The target is a DUF1842 domain-containing protein from Burkholderiaceae, possibly one domain of a longer chain. The site is a surface of beta strands edged by loops, and a 77-residue minibinder meets it with two helices.

Target sequence: MAEEVLVPSHIGHFHITGGQINWPPAAGIGPVMPSRTLNVTLHVQPGSSNVTGNGTLSVTYPGKPVQYIRTHFHGTVHVLGYGVGKAFQIFSLQGAPVHPMPGAPFVSHLVIDLKNIWGREGTATYTYEIGGVEPISGVIIKDADVSARWLVKEGIPVLED

Starting binder: SDEQVRQVFLALAKHGRVLLADGGGERLLRRIFERFEDPERMLEVARRAIPEIEDPQERRYARAIYRRFRRFHAESQ

The two are predicted to dock like this:
Amino acid sequence: MAEEVLVPSHIGHFHITGGQINWPPAAGIGPVMPSRTLNVTLHVQPGSSNVTGNGTLSVTYPGKPVQYIRTHFHGTVHVLGYGVGKAFQIFSLQGAPVHPMPGAPFVSHLVIDLKNIWGREGTATYTYEIGGVEPISGVIIKDADVSARWLVKEGIPVLED
Amino acid sequence: SDEQVRQVFLALAKHGRVLLADGGGERLLRRIFERFEDPERMLEVARRAIPEIEDPQERRYARAIYRRFRRFHAESQ
Repeated sequence: MAEEVLVPSHIGHFHITGGQINWPPAAGIGPVMPSRTLNVTLHVQPGSSNVTGNGTLSVTYPGKPVQYIRTHFHGTVHVLGYGVGKAFQIFSLQGAPVHPMPGAPFVSHLVIDLKNIWGREGTATYTYEIGGVEPISGVIIKDADVSARWLVKEGIPVLED
Repeated sequence: SDEQVRQVFLALAKHGRVLLADGGGERLLRRIFERFEDPERMLEVARRAIPEIEDPQERRYARAIYRRFRRFHAESQ
């Protein structure tokens, strides 16, 4: 007898703030650190580990206008668990430019580590390296705080024997 | 399961530039390592996955990540 199973779609909204820049200032003297906020919306495909989404990185150097970097993210989500209290969720994402420019490098990596499956809290580590008109050179943000909110879309029915 | 462990490890290898950088990447790797209940099994799964990686740079990152996990395991005993 076939059993109908609904396979939900998850949409996550991630607000990623803080973190340490992997570029320490010289003792007593150093460059001023930029403010950074990364907002990401991710869609997890029903019944798969595939993830797609979009993000906007806001970077503010003192005395400069805010820079906005828009990114298409793609990758996978992984669950490793031994029960509810032991499970965790890792998003492994690579970024591509929303507006690609031939010959301009664009490298973006984002790893999100949630404390619970579809959880609200976690950390993220990410980097951006972007050439061209508004360059960002090798900025690595470590252990940024993640605040996530989830929307579960109506599932797609499938039959299982 | 072994496949879940394998897929996590392979995913991490794609991010070696971030994960193997000074200091902060190591903290993330330690948090991930600490979540495995059976670190010896995880290490065996990871070791077997490395030669299957086609991209030479990802394979080099995978080896480096594996060495970090081995060190974390030795420190925890």

Every structure and verdict here is a prediction model's reading of the interface, not an experiment. Mutations are always in the binder, and the residues they contact are the target's. Each round modifies the incumbent, the best design so far.

We begin with F36M, in the loop after helix 2, where the phenylalanine rests against target L80. The predicted hold becomes much tighter, and this is the new incumbent. Methionine keeps that contact, perhaps fitting better because it is flexible, while binder V18 gains I140.

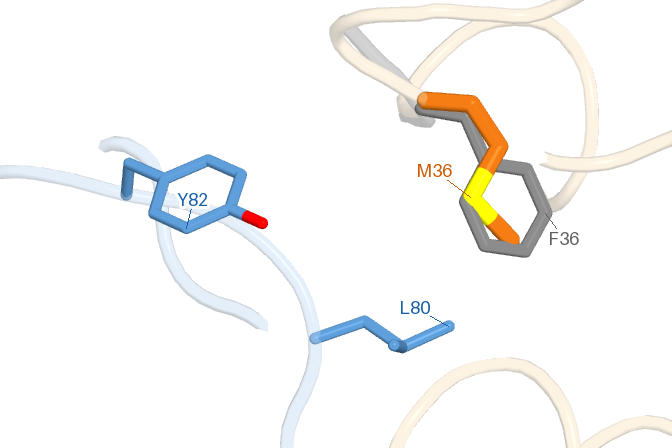
F36M beside target L80 and Y82, with the old side chain gray, the new one orange and target residues blue. These views use one predicted model apiece and draw its polar contacts as dashes; a bond that most other predictions lack is treated as absent in the text.

Next is G24E, in the loop between the helices, where glycine skims T125, I140 and K142. Per the model, it probably impairs recognition, so it is dropped. The glutamate only grazes K142. Binder D22 gains a salt bridge there but loses its backbone hydrogen bond to target N22, so the loop may need glycine's flexibility.

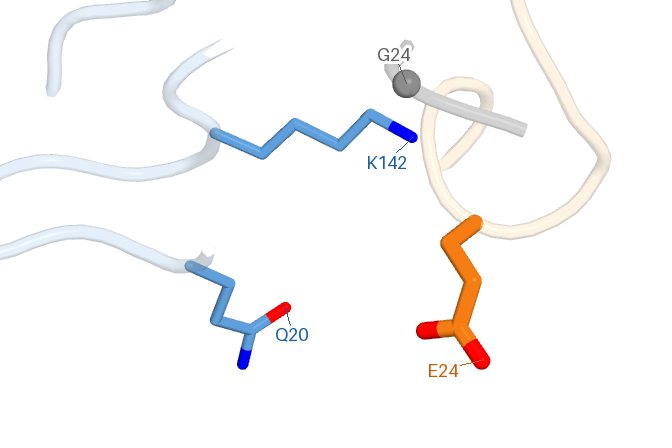
G24E near target Q20 and K142, with the old binder laid onto the new pose.

Round three pairs Q4K and H15Q in helix 1. Q4 brushes V79 and L80, while H15 hydrogen-bonds to S92 and H109 and lies against L93 and V111. The variant shows better predicted binding, and both mutations carry forward. K4 finds no stable partner. Q15 keeps both hydrogen bonds and adds one to the L93 backbone, a plausible though untested explanation.

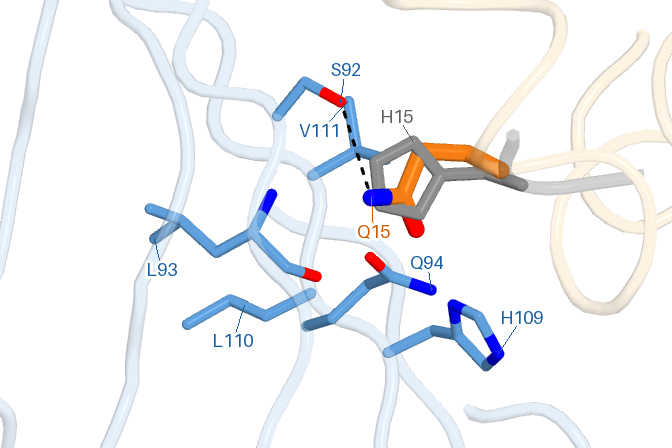
H15Q among target S92, L93, Q94, H109, L110 and V111.

Q7E and L28S follow. Q7 grazes H78, and L28, in helix 2, sits against V111 and D113. Placed in the incumbent, the pair shifts modelled binding very unfavorably and is discarded. E7 remains peripheral, while S28 loses both of leucine's contacts, probably leaving a hydrophobic patch uncovered.

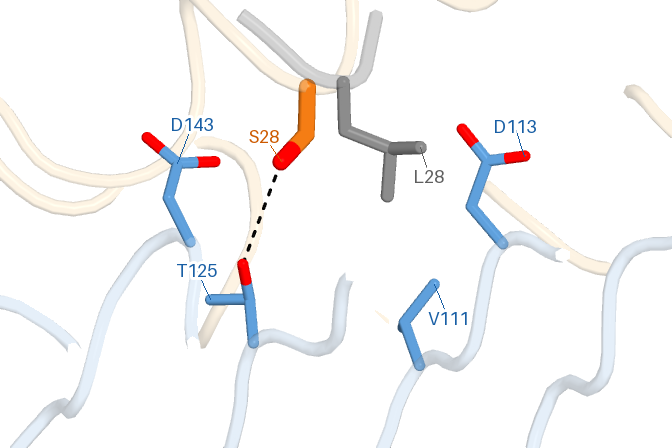
L28S with target V111, D113, T125 and D143.

Round five tries K14S and V18T. K14 skirts Q94 and H109, and V18 lies on H109, T125, Y126 and T127. The predicted hold loosens, so the incumbent stands. S14 makes little contact. T18 hydrogen-bonds to T127 but loses H109, and binder R17 loses V107 and H109. The new bond may not repay the lost packing.

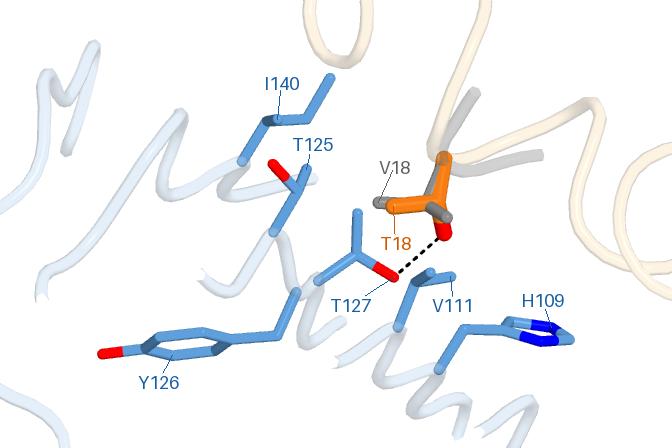
V18T with target H109, V111 and T125 to T127.

V8L and V18I enlarge two helix 1 side chains, the first touching H78 and L80, the second H109 and T125 to T127. The model suggests improved recognition, and both join the incumbent. L8 now reaches I90, and I18 adds L110, V111 and I140. Either extra carbon could help by covering more nonpolar surface.

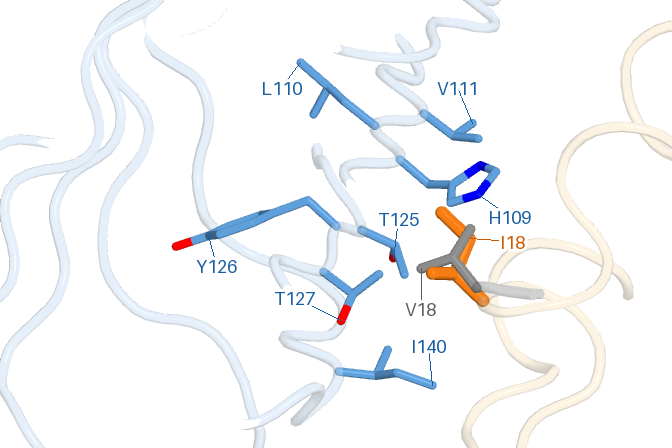
V18I with target H109 to V111, T125 to T127 and I140.

Then come I18F and G25N, replacing that broadly engaged isoleucine and a helix 2 glycine that skims target N22 and K142. The variant shows far poorer predicted binding and is set aside. N25 leans on K142, but F18 gives up L110 and V111, and binder A11 loses its bond to S92. The ring may displace helix 1, though N25 could also be responsible.

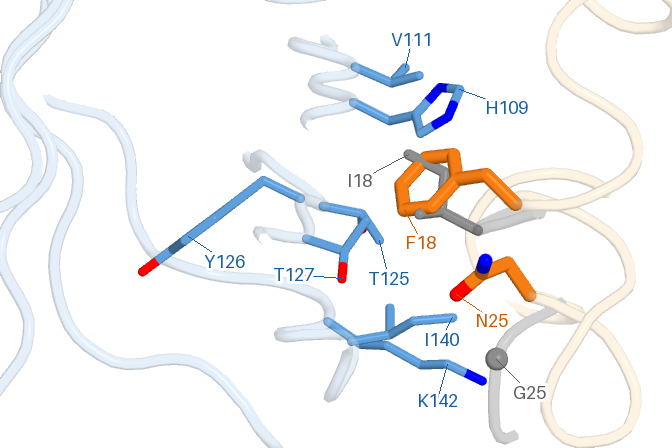
I18F and G25N near target H109, V111, T125 to T127, I140 and K142.

Round eight combines A11F and E37K. A11 sits against H78, with its backbone hydrogen-bonded to S92; E37 lies on Y82 and bonds to its backbone. Computed binding shifts sharply for the worse, and neither is kept. K37 loses its hydrogen bond. F11 reaches I90, but binder L8 loses I90 and binder M36 loses L80, as though the ring crowds out existing contacts.

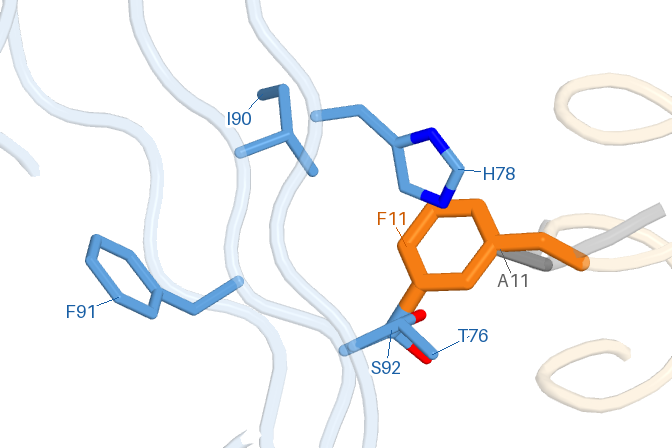
A11F with target T76, H78 and I90 to S92.

A11S and Q15V alter the alanine beside H78 and the glutamine bonded to S92, L93 and H109. The predicted hold is much looser, so the incumbent stays. S11 gains a hydrogen bond to H78, but V15 merely rests against H109. Valine's side chain cannot hydrogen-bond, and losing that network is the likelier cost.

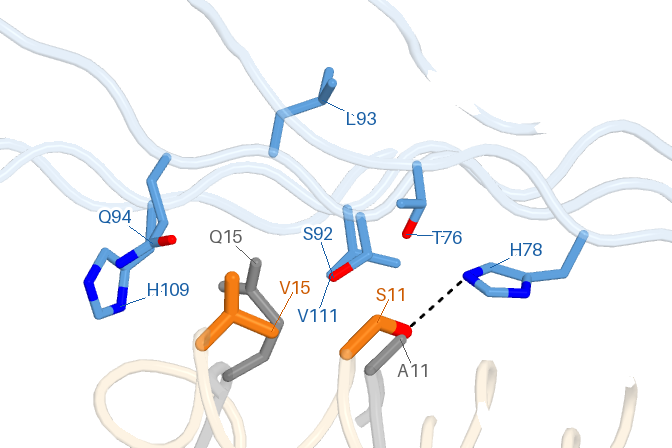
Q15V and A11S with target T76, H78, S92 to Q94, H109 and V111.

I18V, alone, reverts the isoleucine spanning H109 to V111, T125 to T127 and I140. Per the model, recognition is probably intact, and the incumbent keeps I18. Valine gives up L110, V111 and I140 at little apparent cost, suggesting that V8L supplied most of round six's gain.

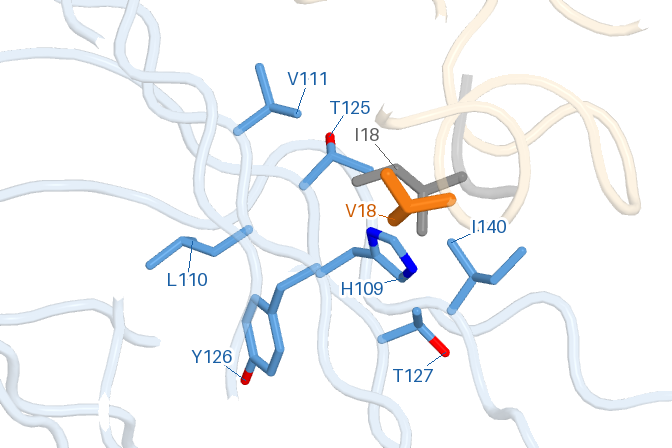
I18V with target H109 to V111, T125 to T127 and I140.

Round eleven changes the same isoleucine and the glycine near K142, with I18T and G25W. The variant shows much poorer modelled binding and is dropped. T18 retains only H109 and T127, and W25 finds no consistent partner. Polarity at 18 and bulk at 25 are both plausible causes.

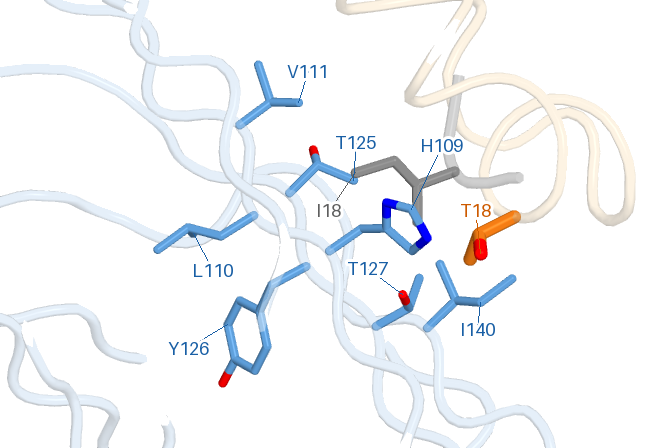
I18T with target H109 to V111, T125 to T127 and I140.

A11Y and G25Y put tyrosines in place of the alanine against H78 and the glycine skimming target N22 and K142. Predicted binding shifts very unfavorably, and the incumbent remains. The model cannot place this binder reliably, so its contacts offer no explanation, though large rings at either position have already accompanied losses.

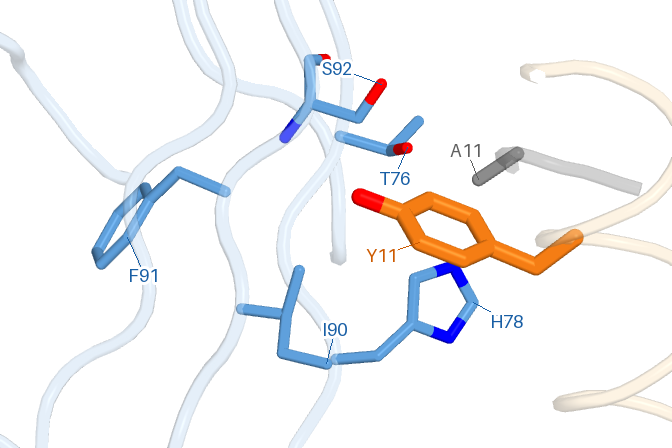
A11Y with target T76, H78 and I90 to S92.

Next are D22S and R35L. Binder D22 grazes target N22 and K142, while R35, in helix 2, lies on F88 and forms a salt bridge with D113. The predicted hold is about as it was, and neither is adopted. S22 stays marginal, and L35 keeps F88. The lost bridge seems dispensable, perhaps because binder R31 also pairs with D113.

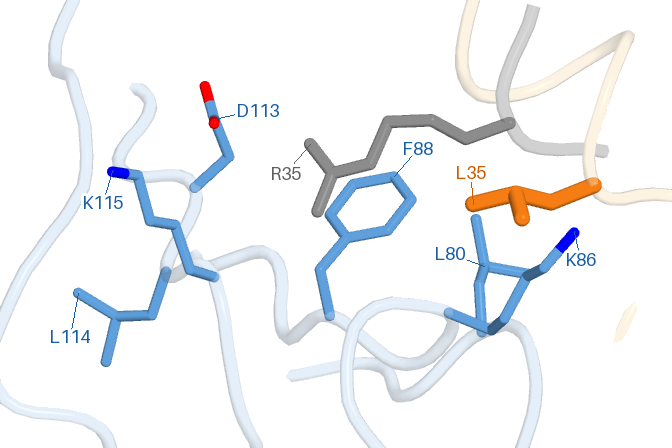
R35L with target L80, K86, F88 and D113 to K115.

E37K now appears by itself, replacing the glutamate that engages Y82. The model suggests recognition is essentially unaffected, and E37 stays. Lysine only brushes Y82, so that contact seems to matter little, which points to A11F as the cause of round eight's loss.

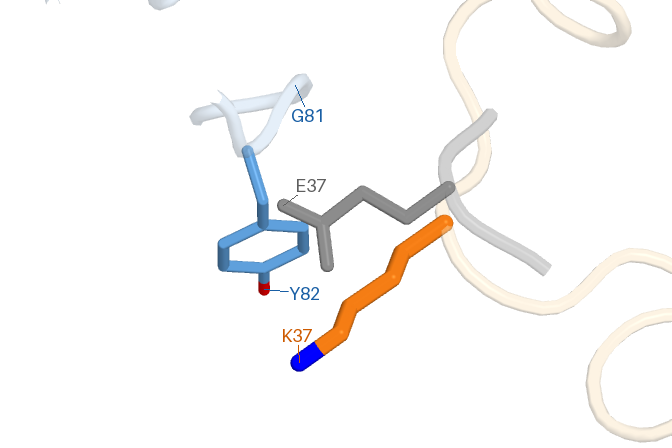
E37K beside target G81 and Y82.

L8S and M36L change two residues that share L80, with L8 also covering H78 and I90. The variant shows far poorer predicted binding and is discarded. S8 retains only L80, and L36 scarcely reaches it. Thinner hydrophobic packing probably explains this, though the two effects cannot be separated.

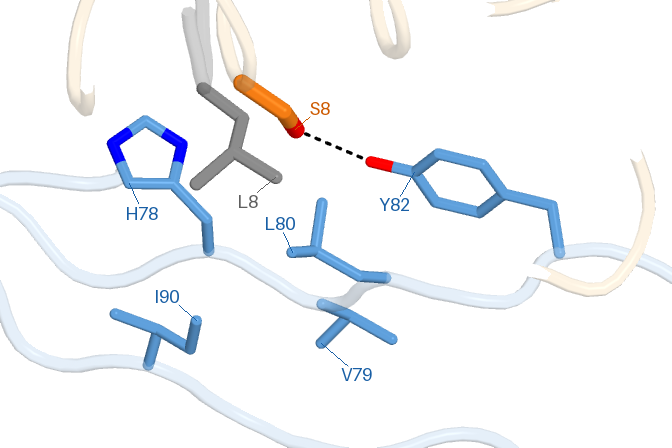
L8S with target H78 to L80, Y82 and I90.

K4R replaces a lysine that only skims V79 and L80. In the incumbent, it leaves computed binding about where it was, and K4 is retained. Arginine is just as loosely engaged, as one would expect of a like-charged swap at the rim.

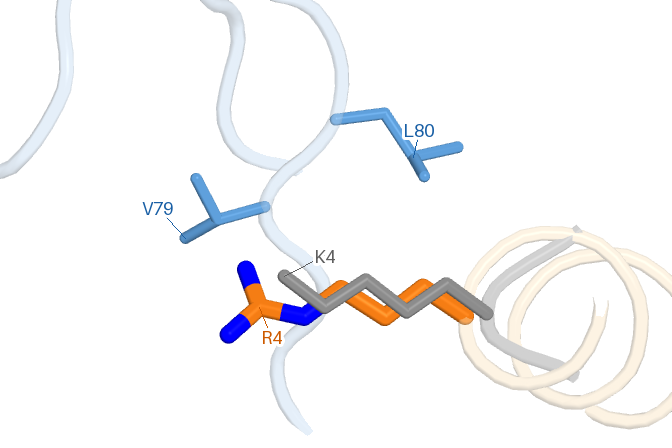
K4R near target V79 and L80.

L8A and A11T shrink the leucine over H78, L80 and I90 and enlarge the alanine by H78 and S92. The predicted hold is far looser, so both are dropped. A8 no longer reaches I90, while T11 hydrogen-bonds to target T76 and S92. Again, new polar contacts apparently fail to offset lost packing, or threonine itself fits poorly.

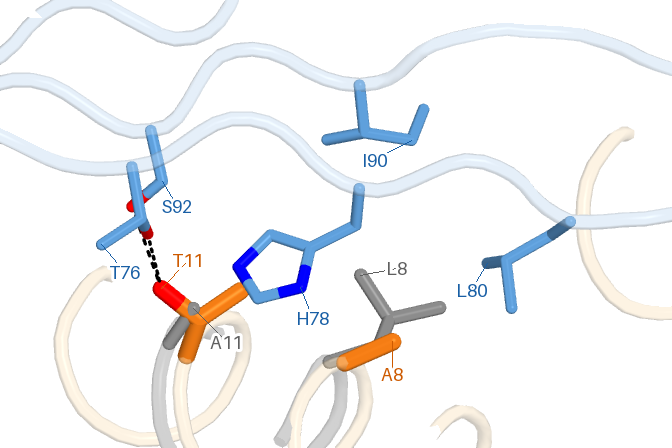
A11T and L8A with target T76, H78, L80, I90 and S92.

Q7E returns with A21K; Q7 grazes H78, and A21, in the connecting loop, touches I140. Per the model, recognition is probably intact, and the incumbent stands. Both new residues keep the same contacts. Since E7 is tolerated here, L28S probably caused round four's loss.

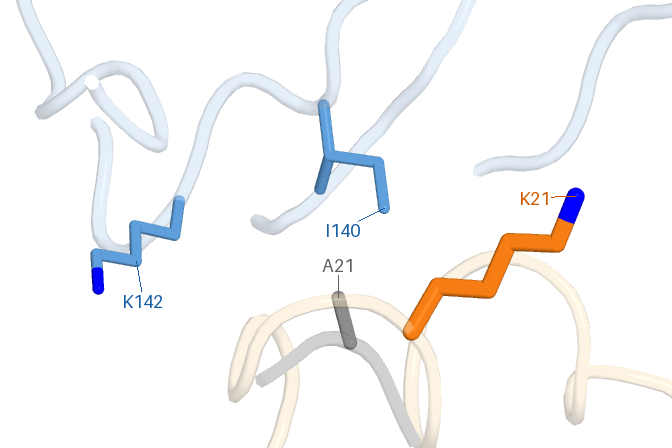
A21K near target I140 and K142.

The best design is therefore the round six incumbent, carrying Q4K, V8L, H15Q, V18I and F36M. Its interface is confidently modelled, and it is predicted to bind far better than the start.

Final binder: SDEKVRQLFLALAKQGRILLADGGGERLLRRIFERMEDPERMLEVARRAIPEIEDPQERRYARAIYRRFRRFHAESQ

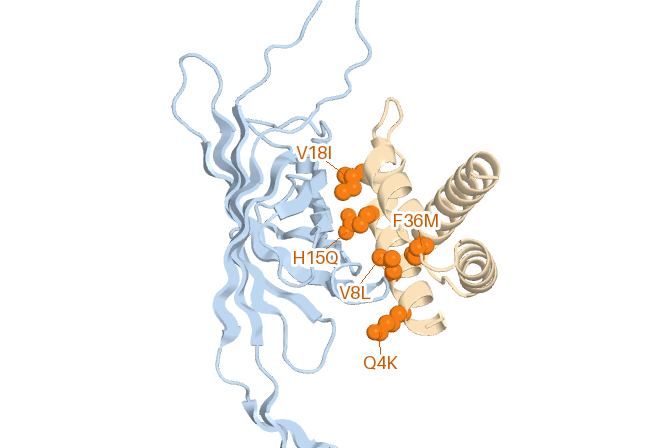
The final complex, with the target pale blue, the binder pale orange and side chains that differ from the start as orange spheres.

For this target, the predictions favor close nonpolar packing around a small polar network. The binder does best with leucine at 8 over H78, L80 and I90, methionine at 36 against L80, leucine at 28 on V111, and isoleucine or valine at 18 against H109 and T125 to T127. Between these, glutamine at 15 bonds to S92, H109 and the L93 backbone. Binder R17, R27 and R31 pair with target E129, D143 and D113, but were never varied.

The predictions also favor keeping alanine at 11 and glycine at 24 and 25, and they tolerate the changes tried at 7, 21, 22, 35 and 37, as well as either basic residue at 4. They argue against aromatic rings at 11, 18 or 25 and against small or polar replacements for the hydrophobic anchors, although most of that evidence comes from paired mutations.